The target is a DUF4325 domain-containing protein from Gemmatimonadota, possibly a single domain of it.

Target sequence: MIAHIRLDAMILQTVARPYRDLVTRPTGRAVRRQVMNVLQEAANHDALLDFSDIGVVDFSCADEIVAKLLTGADGVGVTRIVLRGLSDSHVEAIEQVLQHHGLVVVAICAGNPAPRLLGQVNDDDRAAFHALIAAGRSGPEPVATALAWSVERARQALNTLVGRRCLLAHPDATFELGVVA

Starting binder: SEGDRLILMPELMKQAMAALLKNDKEAGKEVAEKIKKYLSPDDIQEIIGSIEFFAFQKGLDPDFILKEINS

Predicted starting complex, target first:
């Protein structure tokens, strides 16, 4: 199950009127608390944070919301956080914050349905991510074939992505992106 | 109110970001005066941190605003 969380609705719950900008840490903390309240009711779900209709995002607010939710997600039982509806300016702010913390997240940008990784991730893991998306749910062998890698190199990259909560692993040793829409 | 504060702080921070990007000393002084006049001491420290983080990430010098806030 996915908890779909519109951040403009979280701002509305916080300031009690329409406002679109995620700027400064006090705003970020207040919005993150509203997000956490929603996630606690939906424990053991993937969370989709929707930036549709958000205007400015500054680095401090992105740090308070995105970085802290990624590092604190275990406390609320959320298995994975995915970002959606990002503009180019949102990506700029979020990418810098993720790089600063050595974090990675799955994102879907506005106008492009193809999922991507934002943040600190090496070339092998990024390549394995995209090969798996193209293959669909599979073991490491189709990924290895697509990239001309050993199966062990593909498995290692896919396991790393699972450990970083970018992919889902199954008991039958298959991997998938999961639901991100 | 909390809602007023959470609109005012972002609006002042956006003014600070614009002043930094343009290296606009007069705009920096104006936003610093508003920050001192309208924000609590705790919120002043918070917005200083946001200004420093933004300036660091953009490779800008925030001193012309920070000096005015701390004056």
């Amino acid at each position: 199950m996915i908890a779909h969380i519109r951040l403009d609705a979280m701002i509305l719950q916080t300031v009690a009127r329409p406002y679109r900008d995620l700027v400064t840490r006090p705003t970020g903390r207040a919005v993150r608390r509203q997000v956490m309240n929603v996630l606690q009711e939906a424990a053991n779900h993937d969370a989709l944070l929707d930036f549709s209709d958000i205007g400015v995002v500054d680095f401090s607010c992105a740090d308070e919301i995105v970085a802290k939710l990624l590092t604190g997600a275990d406390g609320v039982g959320v298995t994975r956080i995915v970002l959606r509806g990002l503009s180019d300016s949102h990506v700029e702010a979020i990418e810098q914050v993720l790089q600063h913390h050595g974090l990675v997240v799955v994102a879907i940008c506005a106008g492009n349905p193809a999922p991507r990784l934002l943040g600190q991730v090496n070339d092998d893991d990024r390549a394995a991510f995209h090969a798996l998306i193209a293959a669909g749910r599979s073991g490491p062998e189709p990924v290895a074939t697509a990239l001309a890698w050993s199966v062990e190199r593909a498995r290692q990259a896919l396991n790393t992505l699972v450990g970083r909560r970018c992919l889902l692993a199954h008991p039958d040793a298959t991997f998938e992106l999961g639901v991100v829409a | 109110s909390e809602g007023d504060r959470l609109i005012l702080m972002p609006e002042l921070m956006k003014q600070a970001m614009a002043a930094l990007l343009k290296n606009d000393k007069e705009a920096g002084k104006e936003v610093a005066e508003k920050i001192k006049k309208y924000l609590s001491p705790d919120d002043i420290q918070e917005i200083i941190g946001s200004i420093e983080f933004f300036a660091f990430q953009k490779g800008l010098d925030p001193d012309f605003i920070l000096k005015e806030i701390n004056s």

Every structure and binding effect we discuss is a computed prediction, and nothing has been measured.

## Round 1: positions 3, 10 and 57

We begin with three edits to the binder: Gly3 to Ala and Pro10 to Lys in its first helix, and Gln57 to Arg in its third. The predicted effect is strongly negative.

Ala3 settles against the target's Val15. Lys10 keeps proline's packing on the target's Tyr19 and Val23 and adds a salt bridge to Asp21, while Arg57 hydrogen-bonds to the target's His100. These look like gains, but the binder's Glu11 loses its hydrogen bond to the target's Tyr19. That loss may matter, though we cannot single out an edit. The starting design remains the running best.

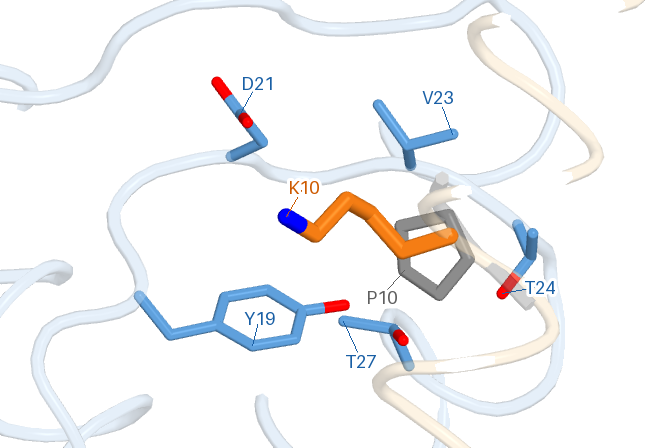
Pro10 to Lys near the target's Tyr19, Asp21 and Val23, with the old side chain in gray, the new one in orange and target residues in blue. Throughout, dashed lines are the polar contacts of just the one model drawn; the text goes by what most predictions agree on, which may be fewer bonds.

## Round 2: position 5

Arg5 to Leu, in the binder's first helix, is predicted to impair binding severely.

Arginine only grazes the target's Pro26, whereas leucine packs against it, a natural pairing of nonpolar groups. But the binder shifts. Its Asp4 loses a salt bridge to the target's Arg17, and its Ile7 leaves both Arg17 and Tyr19. The new packing seems a poor trade for that grip on the target's loop, and we keep arginine.

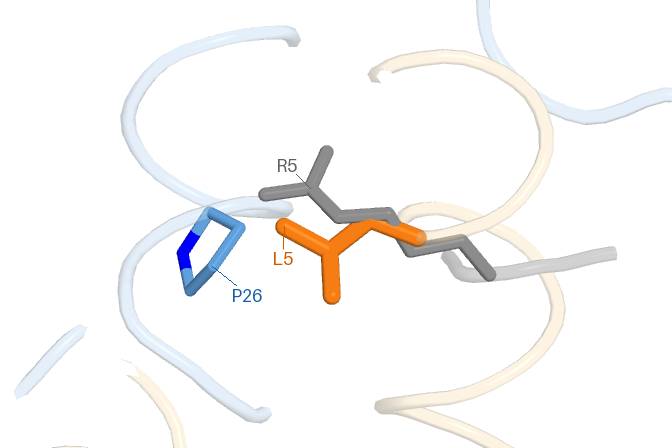
Arg5 to Leu beside the target's Pro26.

## Round 3: position 4

Next is Asp4 to Asn, near the start of the same helix. It has a large negative predicted effect.

Aspartate pairs with the target's positively charged Arg17. Asparagine is similar in size but neutral, and here it finds no lasting contact. The likely cost is losing the link to Arg17 with no hydrogen bond to replace it, so Asp4 stays.

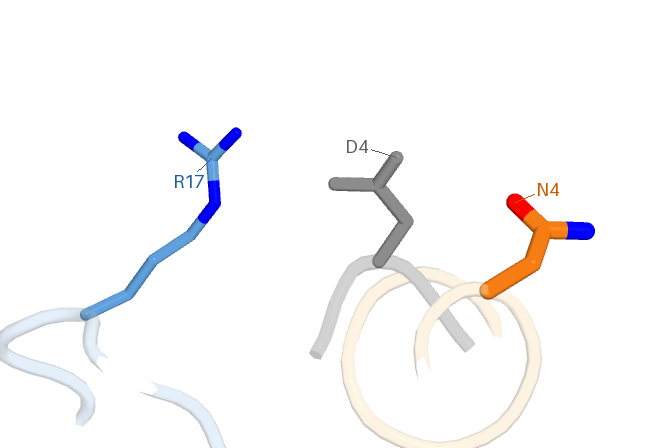
Asp4 to Asn beside the target's Arg17.

## Round 4: position 54

In the binder's third helix, Phe54 to Trp is predicted to impair binding greatly.

Phenylalanine rests against the target's Phe59, ring on ring. Tryptophan keeps that contact and also reaches the target's Asp58. Perhaps the double ring is too bulky beside that acidic residue, but the contacts alone do not explain the drop. The running best is unchanged.

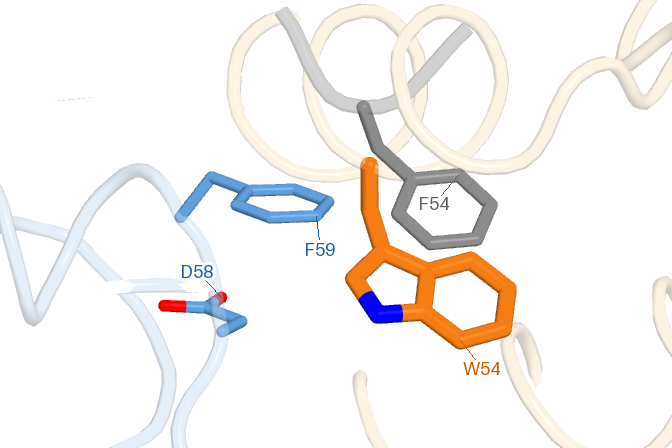
Phe54 to Trp with the target's Asp58 and Phe59.

## Round 5: position 10

Now take Pro10 to Ser, in the first helix. The predicted effect is strongly positive.

Serine preserves the packing on the target's Tyr19 and Val23, and adds hydrogen bonds to the Val23 backbone and to Thr27. Proline has no donor to offer, so a small hydroxyl plausibly satisfies polar groups that it could only cover.

Elsewhere, the binder's Lys14 now touches the target's Val23, its Ser50 bonds to the target's Arg25 backbone, and its Gln57 backbone bonds to the target's Gln96. Both helices appear better seated. This becomes the running best, and we carry Ser10 forward.

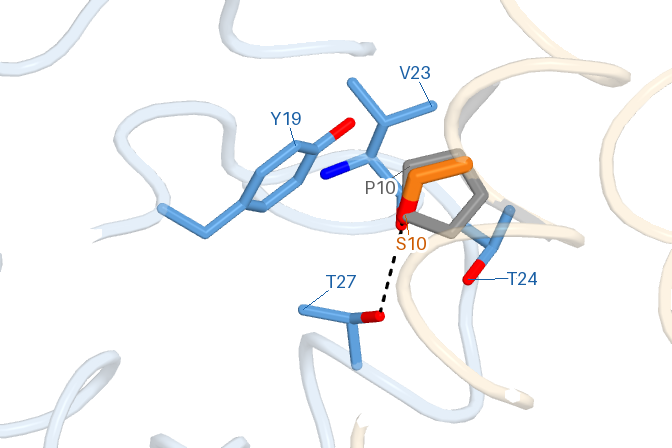
Pro10 to Ser among the target's Tyr19, Val23, Thr24 and Thr27.

## Round 6: positions 7, 46 and 58

Ile7 to Ala in the first helix comes with Glu46 to Ser and Lys58 to Ala in the third. Together they are predicted to impair binding severely.

No reliable pose emerges, so we can only ask what is removed. The binder's Ile7 covers the target's Val15, Arg17 and Tyr19, while its Glu46 and Lys58 form salt bridges with the target's Arg29 and Glu92, respectively. Shortening all three probably removes too much support, though their shares are unknown. We keep the original residues.

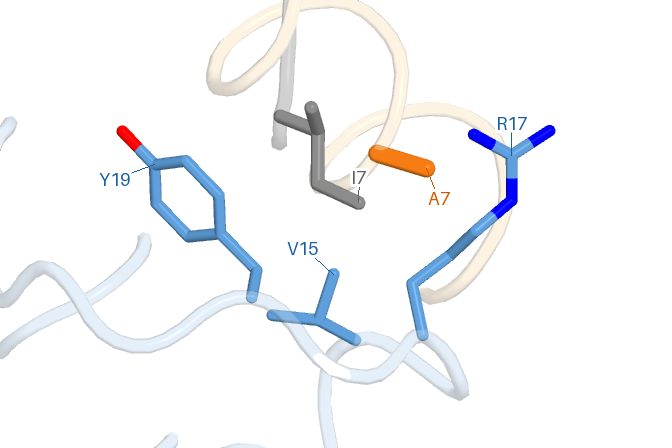
Ile7 to Ala with the target's Val15, Arg17 and Tyr19.

## Round 7: positions 6, 11 and 46

For Leu6 to Phe, Glu11 to Lys and Glu46 to Asp together, the predicted effect is strongly negative.

Phe6 extends leucine's packing on the target's Val15 and Pro26 to Thr14, Thr27 and Ala30, and Asp46 retains the salt bridge to the target's Arg29. Lys11, however, lacks glutamate's hydrogen bond and packing with the target's Tyr19. The binder's Ser10 also switches a hydrogen bond from the target's Thr27 to Tyr19. Disturbed polar contacts may outweigh the broader packing, and none of these edits is kept.

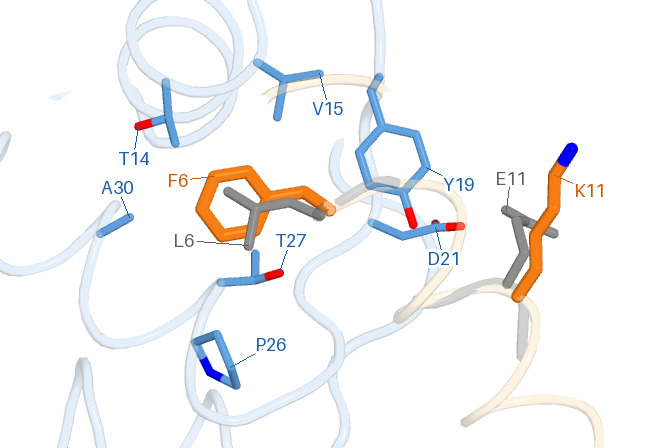
Leu6 to Phe and Glu11 to Lys, with target residues including Val15, Tyr19, Asp21, Pro26 and Thr27.

## Round 8: position 54

Phe54 to His, in the third helix, is predicted to leave binding essentially unchanged.

Histidine packs on the target's Phe59 just as phenylalanine does. Set beside the tryptophan result, this suggests that a single flat ring suits the site, even a fairly polar one. With no gain, the running best retains Phe54.

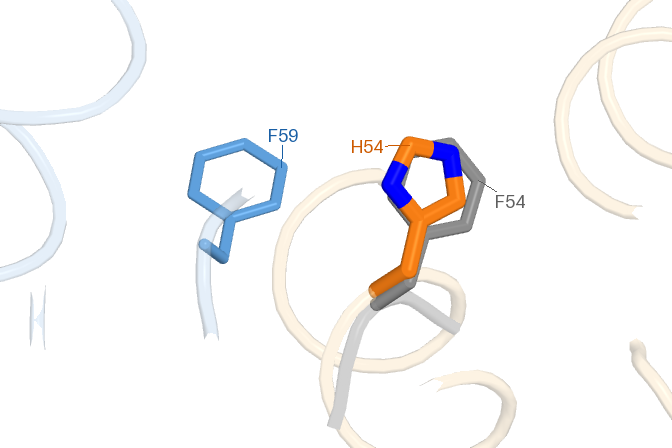
Phe54 to His against the target's Phe59.

## Round 9: position 11

Back in the first helix, we have Glu11 to Leu. Its predicted effect is large and negative.

Glutamate sits close to the target's Asp21, so removing its charge might seem helpful. But it also packs on the target's Tyr19 and hydrogen-bonds to it, while leucine hardly reaches that ring. The binder's Lys14 loses its packing on Asp21 too. Holding the tyrosine appears to be worth more than relieving the repulsion, and Glu11 stays.

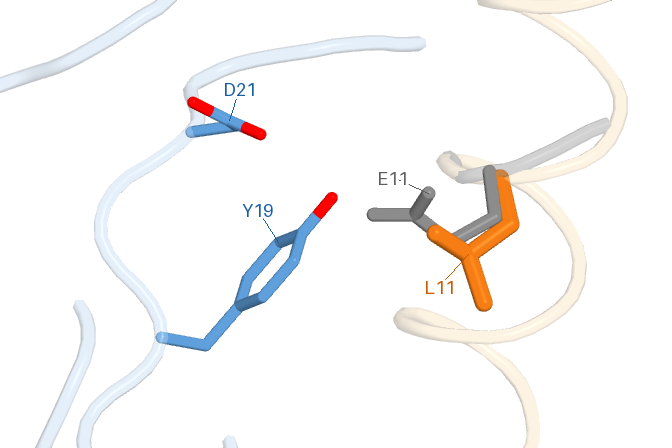
Glu11 to Leu near the target's Tyr19 and Asp21.

## Round 10: position 4

Asp4 to Asn returns, now in the binder carrying Ser10. The predicted effect is about neutral.

This time asparagine replaces the salt bridge with a hydrogen bond to the target's Arg17, where in round 3 it lost contact altogether. Perhaps Ser10 holds the helix so that a neutral partner suffices. The same edit can behave differently in a different background. The running best keeps Asp4.

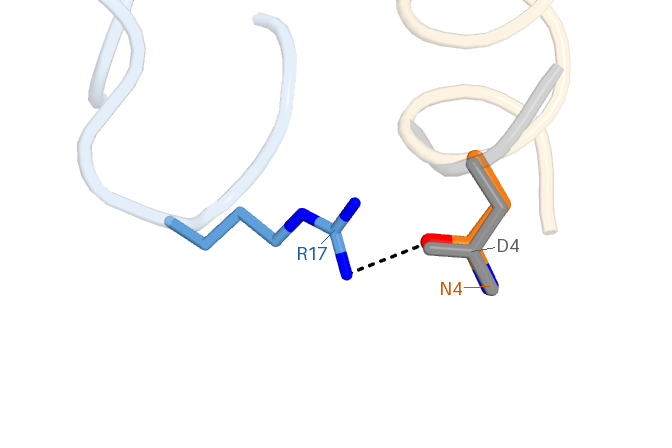
Asp4 to Asn with the target's Arg17.

## Round 11: positions 10, 13 and 46

This round combines Ser10 to Leu, Met13 to Gly and Glu46 to Asp. The set is predicted to impair binding greatly.

Leu10 touches the target's Tyr19 and Thr27 but cannot make serine's hydrogen bonds. Gly13 has no side chain to replace methionine on the target's Val23 and Thr24, and may loosen the helix. The salt bridges from binder positions 46 and 4 to the target's Arg29 and Arg17 also disappear. Any of these losses could contribute, and the running best stands.

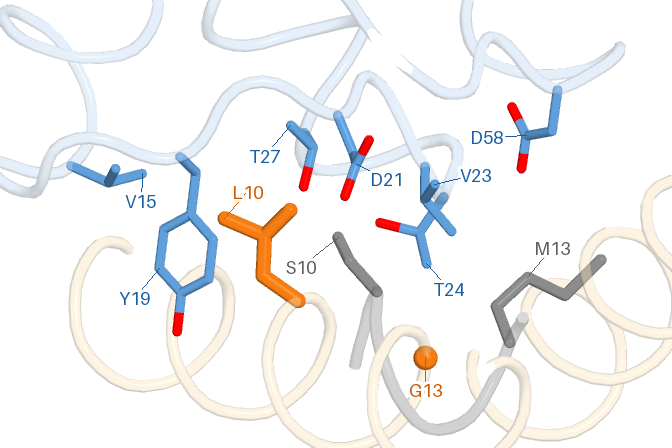
Ser10 to Leu and Met13 to Gly, with target residues including Tyr19, Val23, Thr24 and Thr27.

## Round 12: positions 6, 10 and 14

The first helix receives Leu6 to Asn, Ser10 to Tyr and Lys14 to Tyr. The predicted effect is strongly negative.

The binder adopts a different pose. Asn6 only brushes the target's Pro26, and Tyr10 lies on Val15 and Pro26, the target patch that leucine covered, without serine's hydrogen bonds. Tyr14 moves to the target's Pro18 and Tyr19, giving up lysine's salt bridge to Asp21. The large rings may not fit the earlier arrangement, although we cannot separate the edits. All three are dropped.

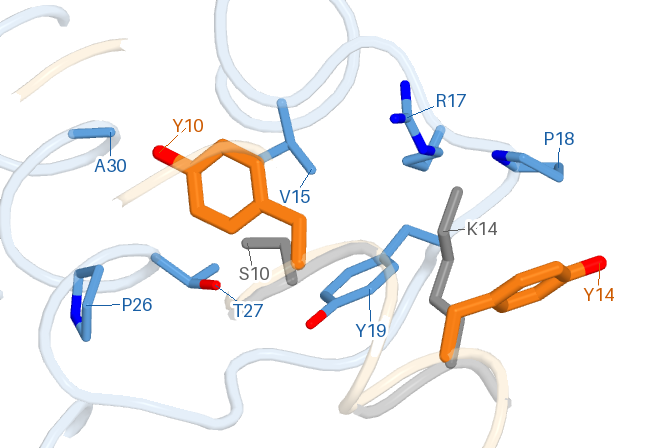
Ser10 to Tyr and Lys14 to Tyr near the target's Val15, Pro18, Tyr19 and Pro26, with the old binder laid onto the new pose.

## Round 13: positions 2, 50 and 57

Glu2 to Asn in the first helix joins Ser50 to Asp and Gln57 to Met in the third. This combination is predicted to improve binding.

Position 2 has no lasting target contact before or after. Asp50 keeps serine's hydrogen bonds to the target's Arg25 backbone and Ser60, and adds packing on Thr24. Met57 gives up glutamine's hydrogen bonds to the target's Gln96, but extends the packing from Phe59 and Gln96 to Val97 and His100. A flexible, nonpolar chain plausibly suits that partly hydrophobic surface. The credit belongs to the set, and all three edits enter the running best.

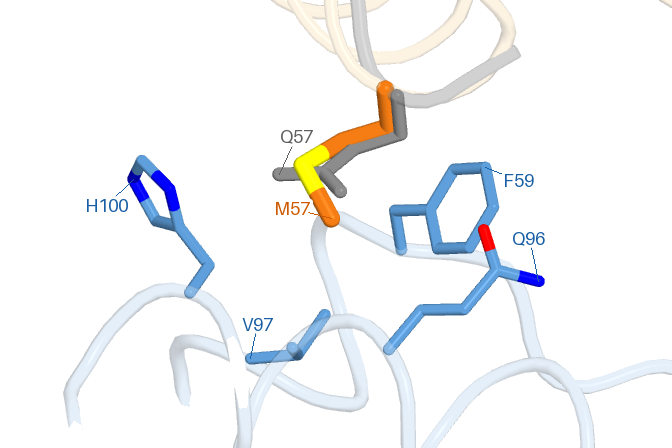
Gln57 to Met among the target's Phe59, Gln96, Val97 and His100.

## Round 14: position 50

Asp50 to Leu, in the third helix, is predicted to impair binding severely.

The complex no longer has a dependable pose. Both serine and aspartate at this position hydrogen-bond to the target's Arg25 backbone and Ser60, which leucine's side chain cannot do. We can infer that this is a polar anchor, and Asp50 stays.

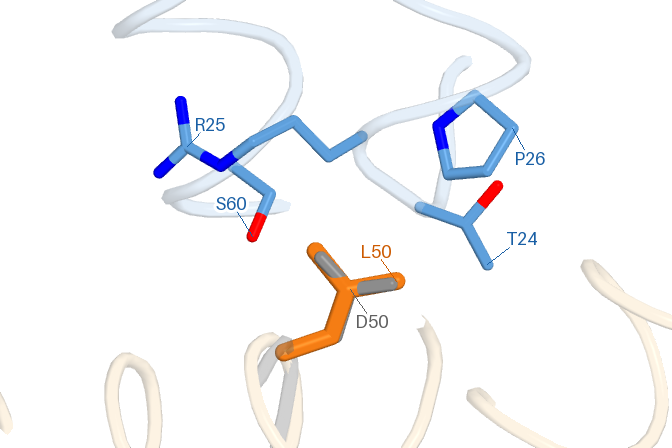
Asp50 to Leu near the target's Thr24, Arg25, Pro26 and Ser60, with the variant laid onto the earlier design's pose.

## Round 15: positions 7, 11 and 53

With Ile7 to Arg, Glu11 to Asp and Phe53 to Leu, the predicted effect is negative.

Arg7 loses isoleucine's contact with the target's Val15 and brings a positive charge near the target's Arg17, whose salt bridge with the binder's Asp4 disappears. The shorter Asp11 no longer holds the target's Tyr19. Leu53 still packs on the target's Phe59 and Ser60 but misses Asp63. Repulsion and reduced reach are both plausible causes, and we keep the running best.

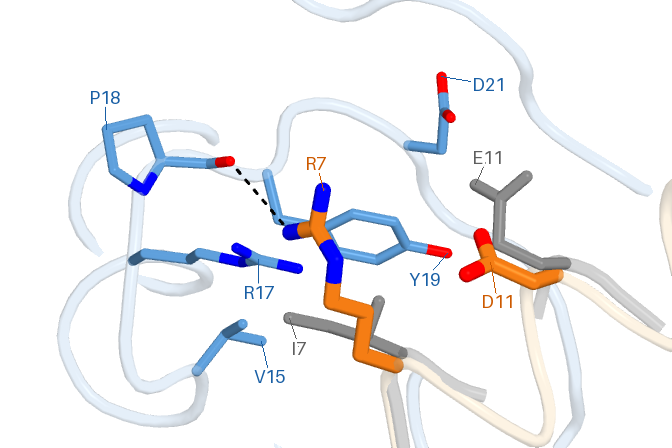
Ile7 to Arg and Glu11 to Asp, with target residues including Val15, Arg17, Tyr19 and Asp21.

## Round 16: positions 6, 10 and 50

Leu6 to Ser, Ser10 to Trp and Asp50 to Asn together have a large negative predicted effect.

No trustworthy pose is found, so our explanation rests on the old contacts. Ser6 offers little to cover the target's Val15 and Pro26. Trp10 puts a bulky ring where a small hydroxyl bonds to the target's Val23 and Thr27. Asn50 can still make hydrogen bonds, but its own effect is unknown. These edits are not kept.

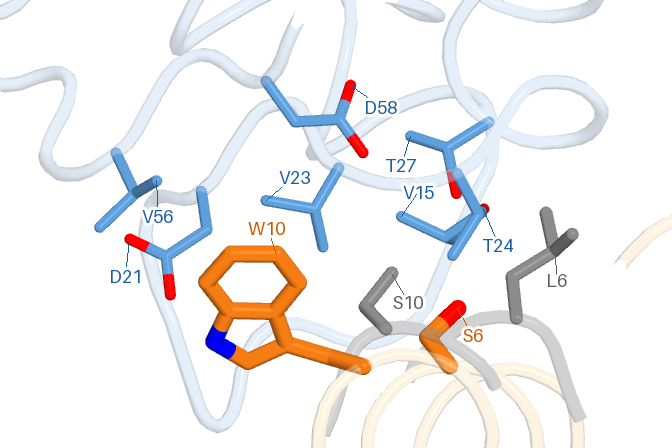
Ser10 to Trp and Leu6 to Ser, with target residues including Val15, Val23, Thr24 and Thr27.

## What the predictions favor

The best design overall comes from round 13 and carries Glu2 to Asn, Pro10 to Ser, Ser50 to Asp and Gln57 to Met. Its interface is modelled with confidence, and its predicted binding is far better than the starting design's.

Final binder: SNGDRLILMSELMKQAMAALLKNDKEAGKEVAEKIKKYLSPDDIQEIIGDIEFFAFMKGLDPDFILKEINS

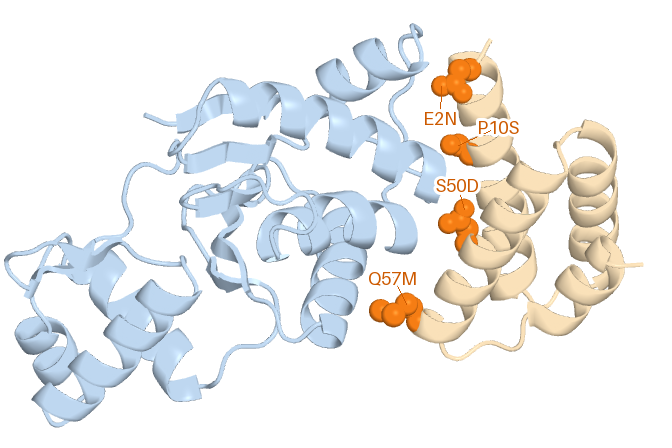
The whole final complex, with the target in pale blue, the binder in pale orange and the side chains that differ from the start as orange spheres.

So what does this target want? The predictions favor well-placed hydrogen bonds: a small serine at binder position 10 for the target's Val23 backbone and Thr27, glutamate at 11 for its Tyr19, and aspartate or serine at 50 for its Arg25 backbone and Ser60. Position 4 should keep a polar link to the target's Arg17, most dependably through aspartate.

Around these, the favored design puts nonpolar Leu6, Ile7 and Met13 on the target's Val15, Tyr19, Val23 and Pro26. It surrounds the target's Phe59 with Phe53, a single ring at 54 and Met57. Its Lys14, Glu46 and Lys58 pair with the target's Asp21, Arg29 and Glu92, respectively. Apart from position 54, these residues are supported only by their contacts and by combined edits.

The predictions argue against leucine at binder positions 5, 11 or 50 and tryptophan at 54. More tentatively, they disfavor bulk at 10 and a positive charge beside the target's Arg17. Above all, they disfavor extra packing that comes at the cost of the polar contacts holding the two helices in place.